Researcher: The target is a nucleotidyltransferase, or one domain of it: MPITTSDFVAHVLENEINRELLVRLPPLKLPQCVLTAGCLFQTLWNYRSGRSPNWGVKDYDIFYFDDRDLSWEAEDDVIQTVKQALGSLSDRMEIRNQARVHLWYPEKFGKPYPPLKRVEEGIDRYLISCTRVGIRVDDGSVYAPDGFDDMWNGVLRVNPANVQPDLFKRKCVDFLARWPWLSISD

The starting minibinder is: RNFTEWEGQELYRRARALVTARNPGPFSGPEAALRRKRLRRLVEQFLDAGLTDPEAVIRAVLEALQ

Computed backbone of the complex, before any changes:
Amino acid sequence: MPITTSDFVAHVLENEINRELLVRLPPLKLPQCVLTAGCLFQTLWNYRSGRSPNWGVKDYDIFYFDDRDLSWEAEDDVIQTVKQALGSLSDRMEIRNQARVHLWYPEKFGKPYPPLKRVEEGIDRYLISCTRVGIRVDDGSVYAPDGFDDMWNGVLRVNPANVQPDLFKRKCVDFLARWPWLSISD
Amino acid sequence: RNFTEWEGQELYRRARALVTARNPGPFSGPEAALRRKRLRRLVEQFLDAGLTDPEAVIRAVLEALQ
């Protein structure tokens, strides 16, 4: 059964950490700030599995996009500001300026990565299509270019915008260890 | 270079955390920004000099900032 954007948001908000992030991040005025990735779709998979909303959710990914200063110190200033605002919630928070990814991604993963122009382009490049999802913290709007059907049904499909078979398989194996009902599709 | 962008940034973040724990302050202002830029350059310099052990880099940076 397909779920609506409203249904998706309702499930995501059952995770109290997601709720707190969506309250505490907007006042920080991070450019193009988006809550994204595992903390969203894994909360949904936990609901489908009858588990608590944050069970097995290892990281909470917070993206922003600011290309005005690409230095290490500028990104770390943002990271420290966010962690200070989050207090005891700051454990497991991953804050990344999507304007900097092209500077480290090729050396780390051995694959080219273009300079991005907006935060959504970082989400567009996730390995698995159904994981391409984000919530813009300023207005609560959802970015989900693949919709929610594969996500709800647990279908792990290669994203044609980022085909890396070994990394895709590793990520799928990691997810299947926690949610064995997921399936890998051609 | 003797280090990747990722390696340098991660060591900078660790060194900054140790420095900031002793002297917390605002994240803005020209003096604070200049000191953080100096810290980044010191981390970069020791990595370029061939120190690859993170603990050695952090010790060298902390000593240089005294």
């Amino acid at each position: 059964m397909p779920i609506t954007t409203s249904d998706f948001v309702a499930h995501v908000l059952e995770n109290e950490i997601n709720r707190e992030l969506l309250v505490r991040l907007p006042p920080l005025k991070l450019p193009q700030c988006v809550l994204t990735a595992g903390c969203l779709f894994q909360t949904l998979w936990n609901y489908r599995s009858g588990r608590s909303p944050n069970w097995g959710v290892k990281d909470y990914d917070i993206f922003y996009f600011d290309d005005r200063d690409l230095s290490w110190e500028a990104e770390d200033d943002v990271i420290q500001t966010v962690k200070q605002a989050l207090g005891s919630l700051s454990d497991r928070m991953e804050i990344r300026n999507q304007a900097r990814v092209h500077l480290w991604y090729p050396e780390k993963f051995g694959k080219p990565y273009p300079p991005l122009k907006r935060v959504e382009e970082g989400i567009d490049r996730y390995l698995i299509s159904c994981t391409r999802v984000g919530i813009r913290v300023d207005d609560g709007s959802v970015y989900a270019p693949d919709g929610f059907d594969d996500m709800w049904n647990g279908v792990l499909r290669v994203n044609p915008a980022n085909v890396q078979p070994d990394l895709f398989k590793r990520k799928c194996v990691d997810f299947l260890a926690r949610w064995p009902w997921l399936s890998i599709s051609d | 270079r003797n280090f990747t962008e990722w390696e340098g940034q991660e060591l900078y973040r660790r060194a900054r955390a140790l420095v900031t724990a002793r002297n917390p302050g605002p994240f803005s202002g020209p003096e604070a920004a200049l000191r953080r830029k100096r810290l980044r350059r010191l981390v970069e310099q020791f990595l370029d000099a061939g120190l690859t052990d993170p603990e050695a880099v952090i010790r060298a940076v902390l000593e240089a900032l005294q």

What does the site look like?

Modeller: It is mostly helical. An acidic stretch, E73, E75, D76 and D77, runs alongside W72 and I79, with R100, L103, W104 and E107 nearby and R96 on a strand. The binder meets it mainly through helices 1 and 2. Residues numbered up to 66 here are the binder's, and higher ones are the target's. All structures and binding effects are predictions and may be mistaken.

Researcher: Taking the starting design as the template, is Y12D an upgrade for binding?

Modeller: No, it's a predicted downgrade. Y12, on helix 1, rests against W72, E73 and D76, while the variant has no reliable pose. Aspartate probably suffers by removing the ring and bringing negative charge to an acidic surface.

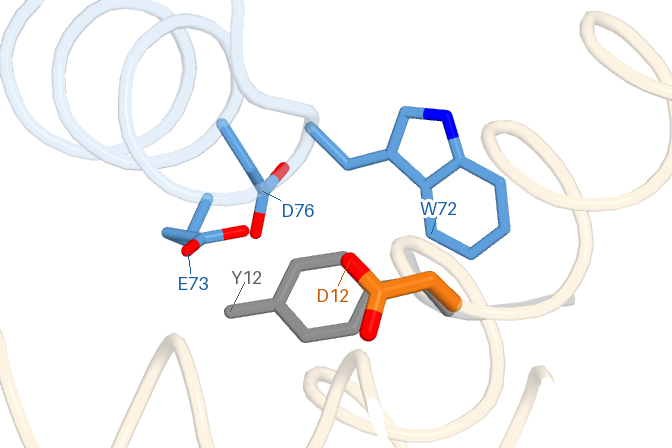
Y12D overlaid on the template's pose near W72, E73 and D76, with the old side chain gray, the new one orange and target residues blue. Here and below, any dashes link polar atoms that lie close in one sampled model; only those that persist from model to model count as bonds in the text.

Researcher: What does Q9F+K37R do to the interaction?

Modeller: It tightens it greatly in the prediction, and this becomes the template. On helix 1, Q9 touches W72 and hydrogen-bonds to E75 and R100. F9 gives up those bonds and packs against W72, E75 and D76. Position 37, on helix 2, only grazes E73 either way, so the ring's packing is the likelier cause, though the mutations aren't separated.

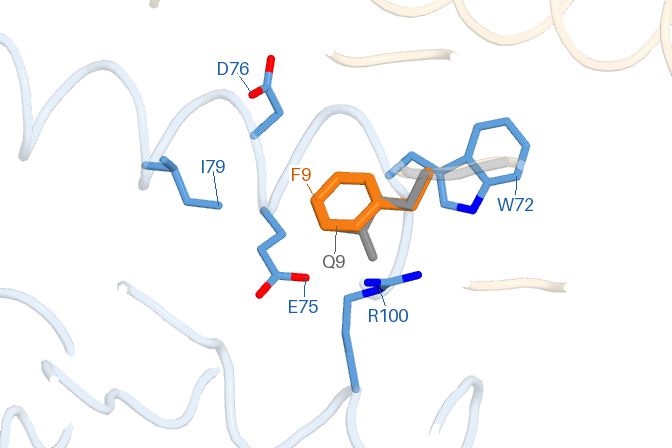
Q9F with target W72, E75, D76, I79 and R100.

Researcher: Suppose Y12W+R37H were present. Would this be a poorer binder?

Modeller: Yes, a much poorer one is predicted. W12 keeps the tyrosine's partners and H37 still skims E73, but F9 loses D76. The bulkier ring or the lost positive charge may matter, though the contacts don't clearly explain the drop.

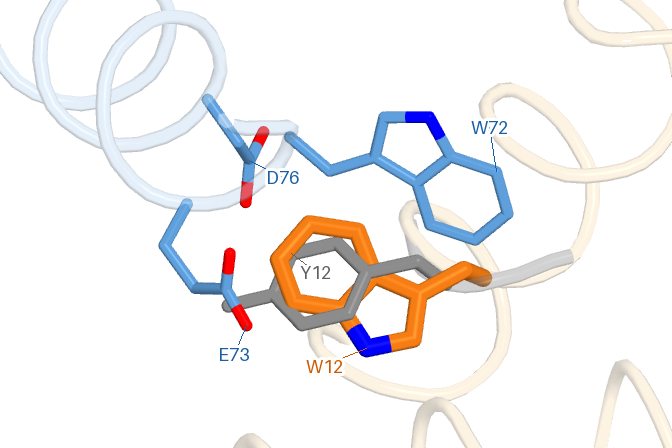
Y12W with target W72, E73 and D76.

Researcher: What is the impact of W6M on binding strength?

Modeller: Predicted strength increases, so the template takes on M6. W6, on helix 1, lies against R96, W104 and K108, and methionine touches only W104. However, F9 now reaches I79, R16 regains a salt bridge with D77, and L47 meets W72. A slimmer, flexible side chain may let the rest of the interface settle better.

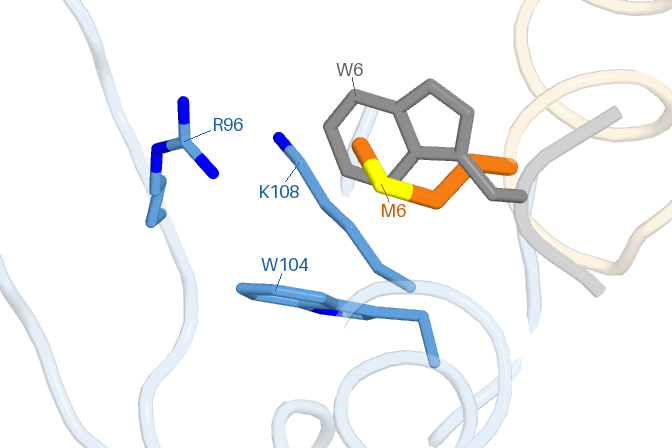
W6M with target R96, W104 and K108.

Researcher: Does T4R+R37K affect how the binder binds?

Modeller: It seems to: predicted binding weakens sharply, with no dependable pose. Loop residue T4 only brushes E107, as R37 does E73, so the contacts offer little explanation. The starting design docks with K37, which casts more suspicion on R4.

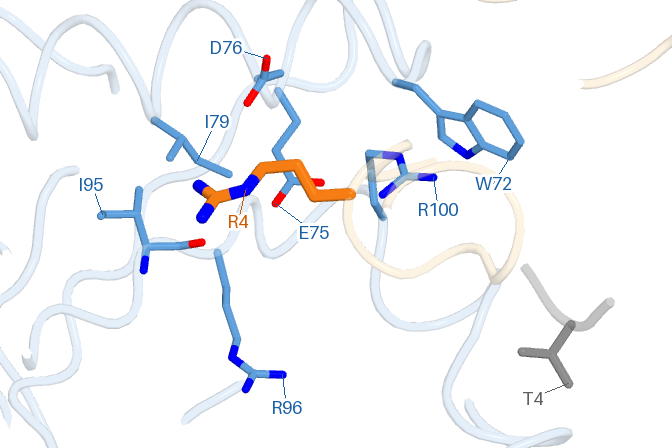
T4R overlaid on the template's pose, with target residues including W72, R96 and R100.

Researcher: Is R13H+F27N an upgrade over the template?

Modeller: No, it's a large predicted downgrade. R13, on helix 1, packs against D76 and I79 and forms a salt bridge with D76. The shorter, mostly neutral histidine keeps only the D76 packing, and F9 loses E75 and D76. In the loop, F27 has no lasting contact, while N27 gains a backbone hydrogen bond with Q84. That apparently cannot offset the losses.

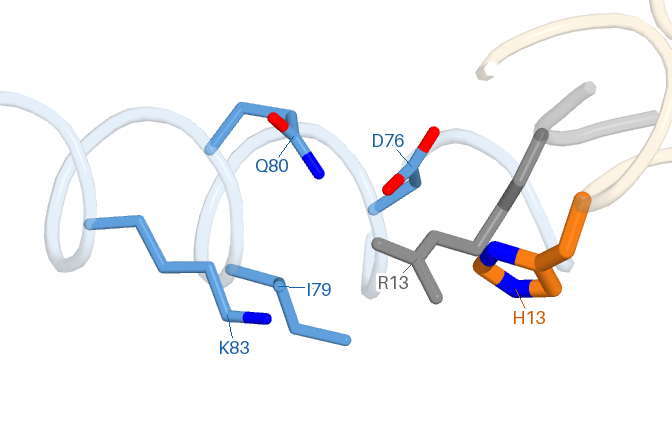
R13H with target D76, I79, Q80 and K83.

Researcher: Say what E5K+M6S does to the interaction.

Modeller: It is expected to loosen it severely, leaving no trustworthy pose. E5, on helix 1, forms a salt bridge with R100, hydrogen-bonds to W72 and, through a backbone bond, to E107, and nestles against L103 and W104. Lysine would probably repel R100, while serine would give up M6's nonpolar contact with W104. Either could contribute.

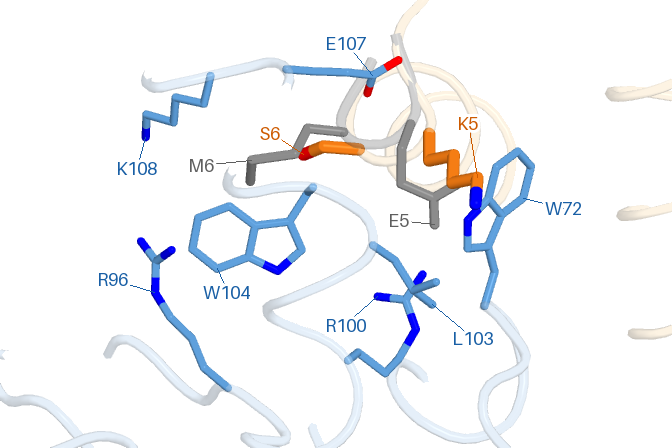
E5K+M6S overlaid on the template's pose near W72, R100, W104 and E107.

Researcher: With R36H+L47V, would the binder be poorer?

Modeller: Yes, far poorer by prediction, and its placement is uncertain. On helix 2, R36 forms a salt bridge with D77 and L47 leans on W72. Both replacements are shorter, and histidine carries little charge, so both contacts are plausibly at risk.

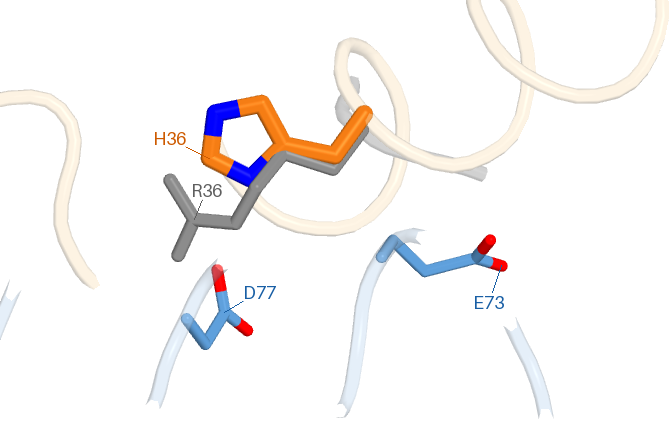
R36H overlaid on the template's pose near E73 and D77.

Researcher: How does R40D+E44Q affect binding strength?

Modeller: Computed strength decreases steeply, and no convincing pose emerges. Both helix 2 residues pack against W72 in the template, and R40 also forms a salt bridge with E73. Aspartate would face E73 with like charge, which seems more disruptive than the milder glutamine swap.

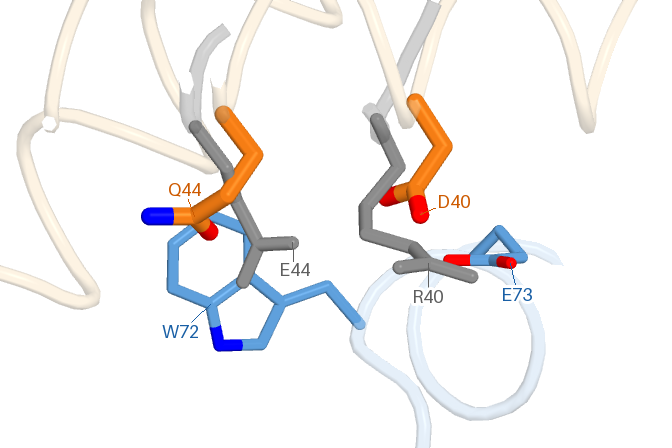
R40D+E44Q overlaid on the template's pose near W72 and E73.

Researcher: Tell me whether F9N+F27Q affects binding.

Modeller: It seems to: modelled binding weakens greatly. F9 spans W72, E75, D76 and I79, but the small, polar N9 reaches only W72. The binder shifts, and E5 loses its bonds to W72 and R100. Position 27 makes no lasting contact either way, so the missing ring at 9 is the likelier cause.

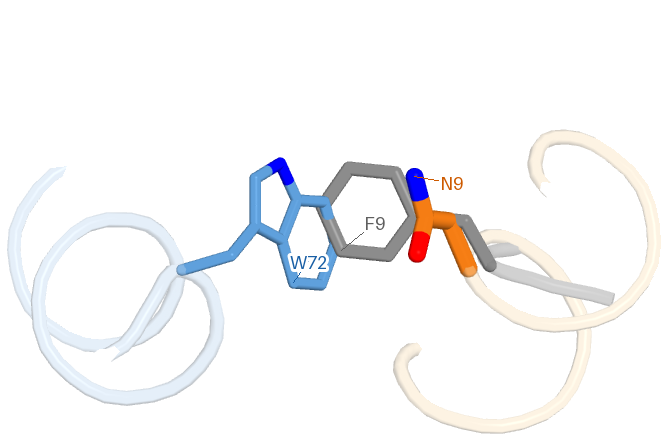
F9N beside target W72, with the old binder overlaid on the new pose.

Researcher: Is F9W+R16L an upgrade?

Modeller: No, it's a major downgrade in the prediction. W9 keeps only I79. Further along helix 1, R16 forms salt bridges with D76 and D77, whereas L16 merely grazes Q80. The binder moves and E5 leaves W72, though R13 and R36 find new acidic partners. An oversized ring, the lost charge or both could be responsible.

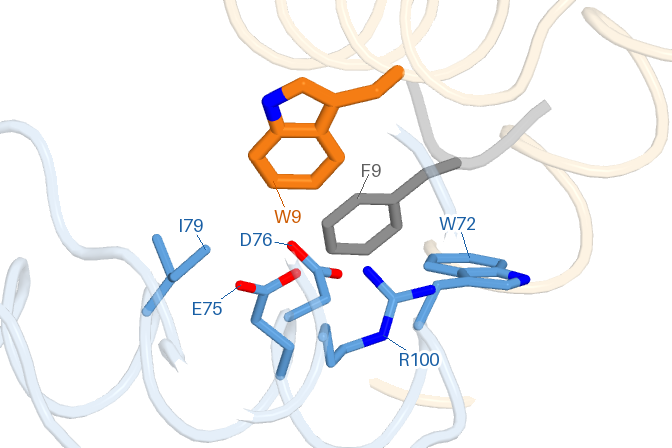
F9W with target W72, E75, D76, I79 and R100.

Researcher: What does Y12H+R36E do to the interaction?

Modeller: It is predicted to loosen it drastically, with no reliable docking. Histidine offers a smaller ring than Y12 to W72, E73 and D76, and E36 would probably repel D77, the salt-bridge partner of R36.

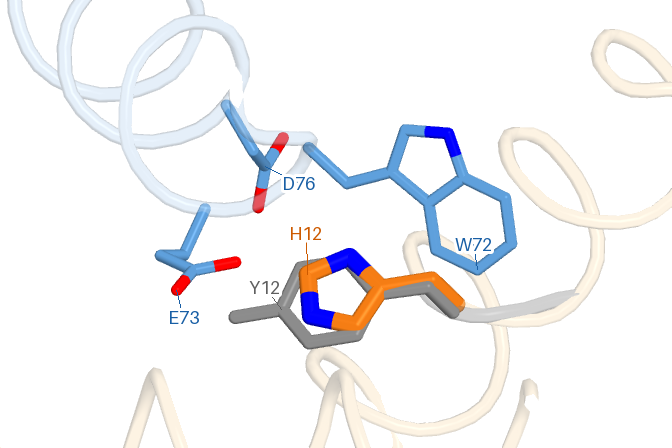
Y12H overlaid on the template's pose near W72, E73 and D76.

Researcher: Suppose R40K were present. Would binding be poorer?

Modeller: Yes, it is expected to be far poorer, with no well-defined pose. Lysine keeps the charge, so charge alone seems insufficient here. Arginine's longer reach and flat guanidinium group may let it lie against W72 while pairing with E73.

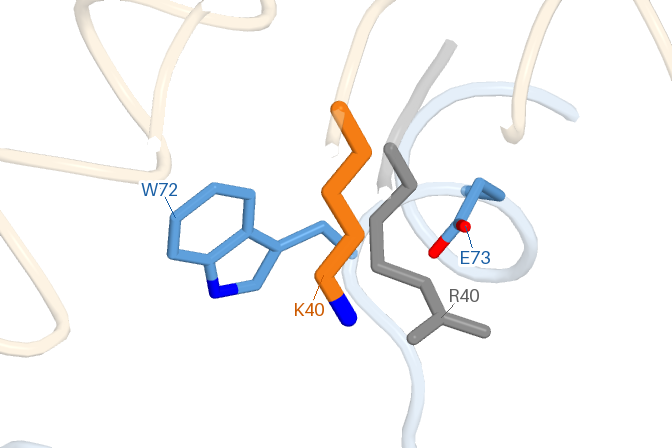
R40K with target W72 and E73.

Researcher: Identify the impact of P26Y+R36K on binding strength.

Modeller: Predicted strength increases, and both mutations join the template. K36 keeps the D77 packing and salt bridge and adds contact with E73. Elsewhere, R1 pairs with E107, and F3 and V43 meet W72 as L47 leaves it. Loop position 26 has no lasting target contact before or after, but an indirect effect is possible, so lysine can't take sole credit.

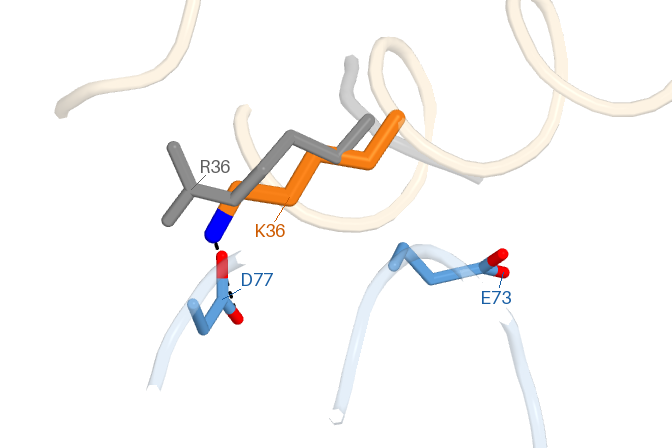
R36K with target E73 and D77.

Researcher: Does M6L+R13K affect binding?

Modeller: It doesn't appear to in the prediction, so the template stays. L6 keeps the W104 contact and adds K108. K13 still touches D76 but loses the salt bridge and I79, and also avoids R13's closeness to the like-charged K83. These changes may offset one another.

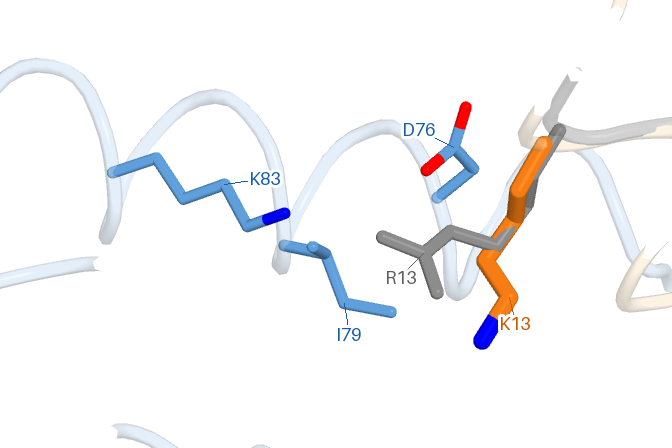
R13K with target D76, I79 and K83.

Researcher: Which design comes out best overall?

Modeller: The one carrying W6M+Q9F+P26Y+R36K+K37R, predicted to bind far better than the start and with a confidently modelled interface: RNFTEMEGFELYRRARALVTARNPGYFSGPEAALRKRRLRRLVEQFLDAGLTDPEAVIRAVLEALQ

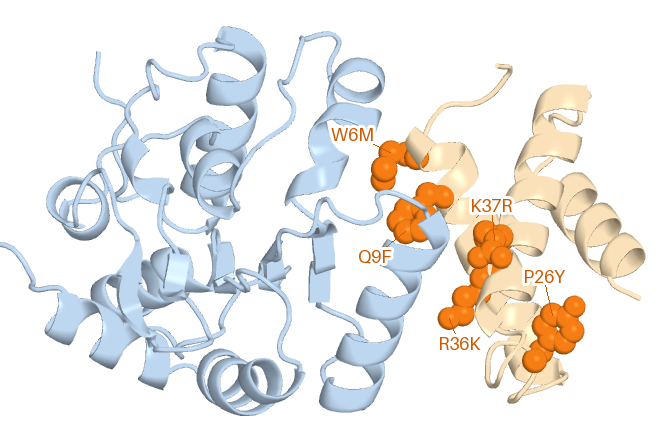
The final complex, with the target pale blue, the binder pale orange and side chains that differ from the start as orange spheres.

Researcher: What does this target want from a binder?

Modeller: The predictions favor packing around W72, flanked by matching charges. On helix 1, that means glutamate at 5 facing R100, a medium nonpolar side chain at 6 against W104, phenylalanine at 9 spanning W72 to I79, and tyrosine at 12. Positive residues at 13, 16, 36 and 40 meet E73, D76 and D77. Lysine appears acceptable at 13 and 36, but 40 favors arginine.

They disfavor acidic residues at 12, 36 or 40, lysine at 5, lost positive charge opposite the acidic stretch, and larger or smaller replacements for the rings at 9 and 12. Most of those mutations come in pairs, so their individual effects are less certain.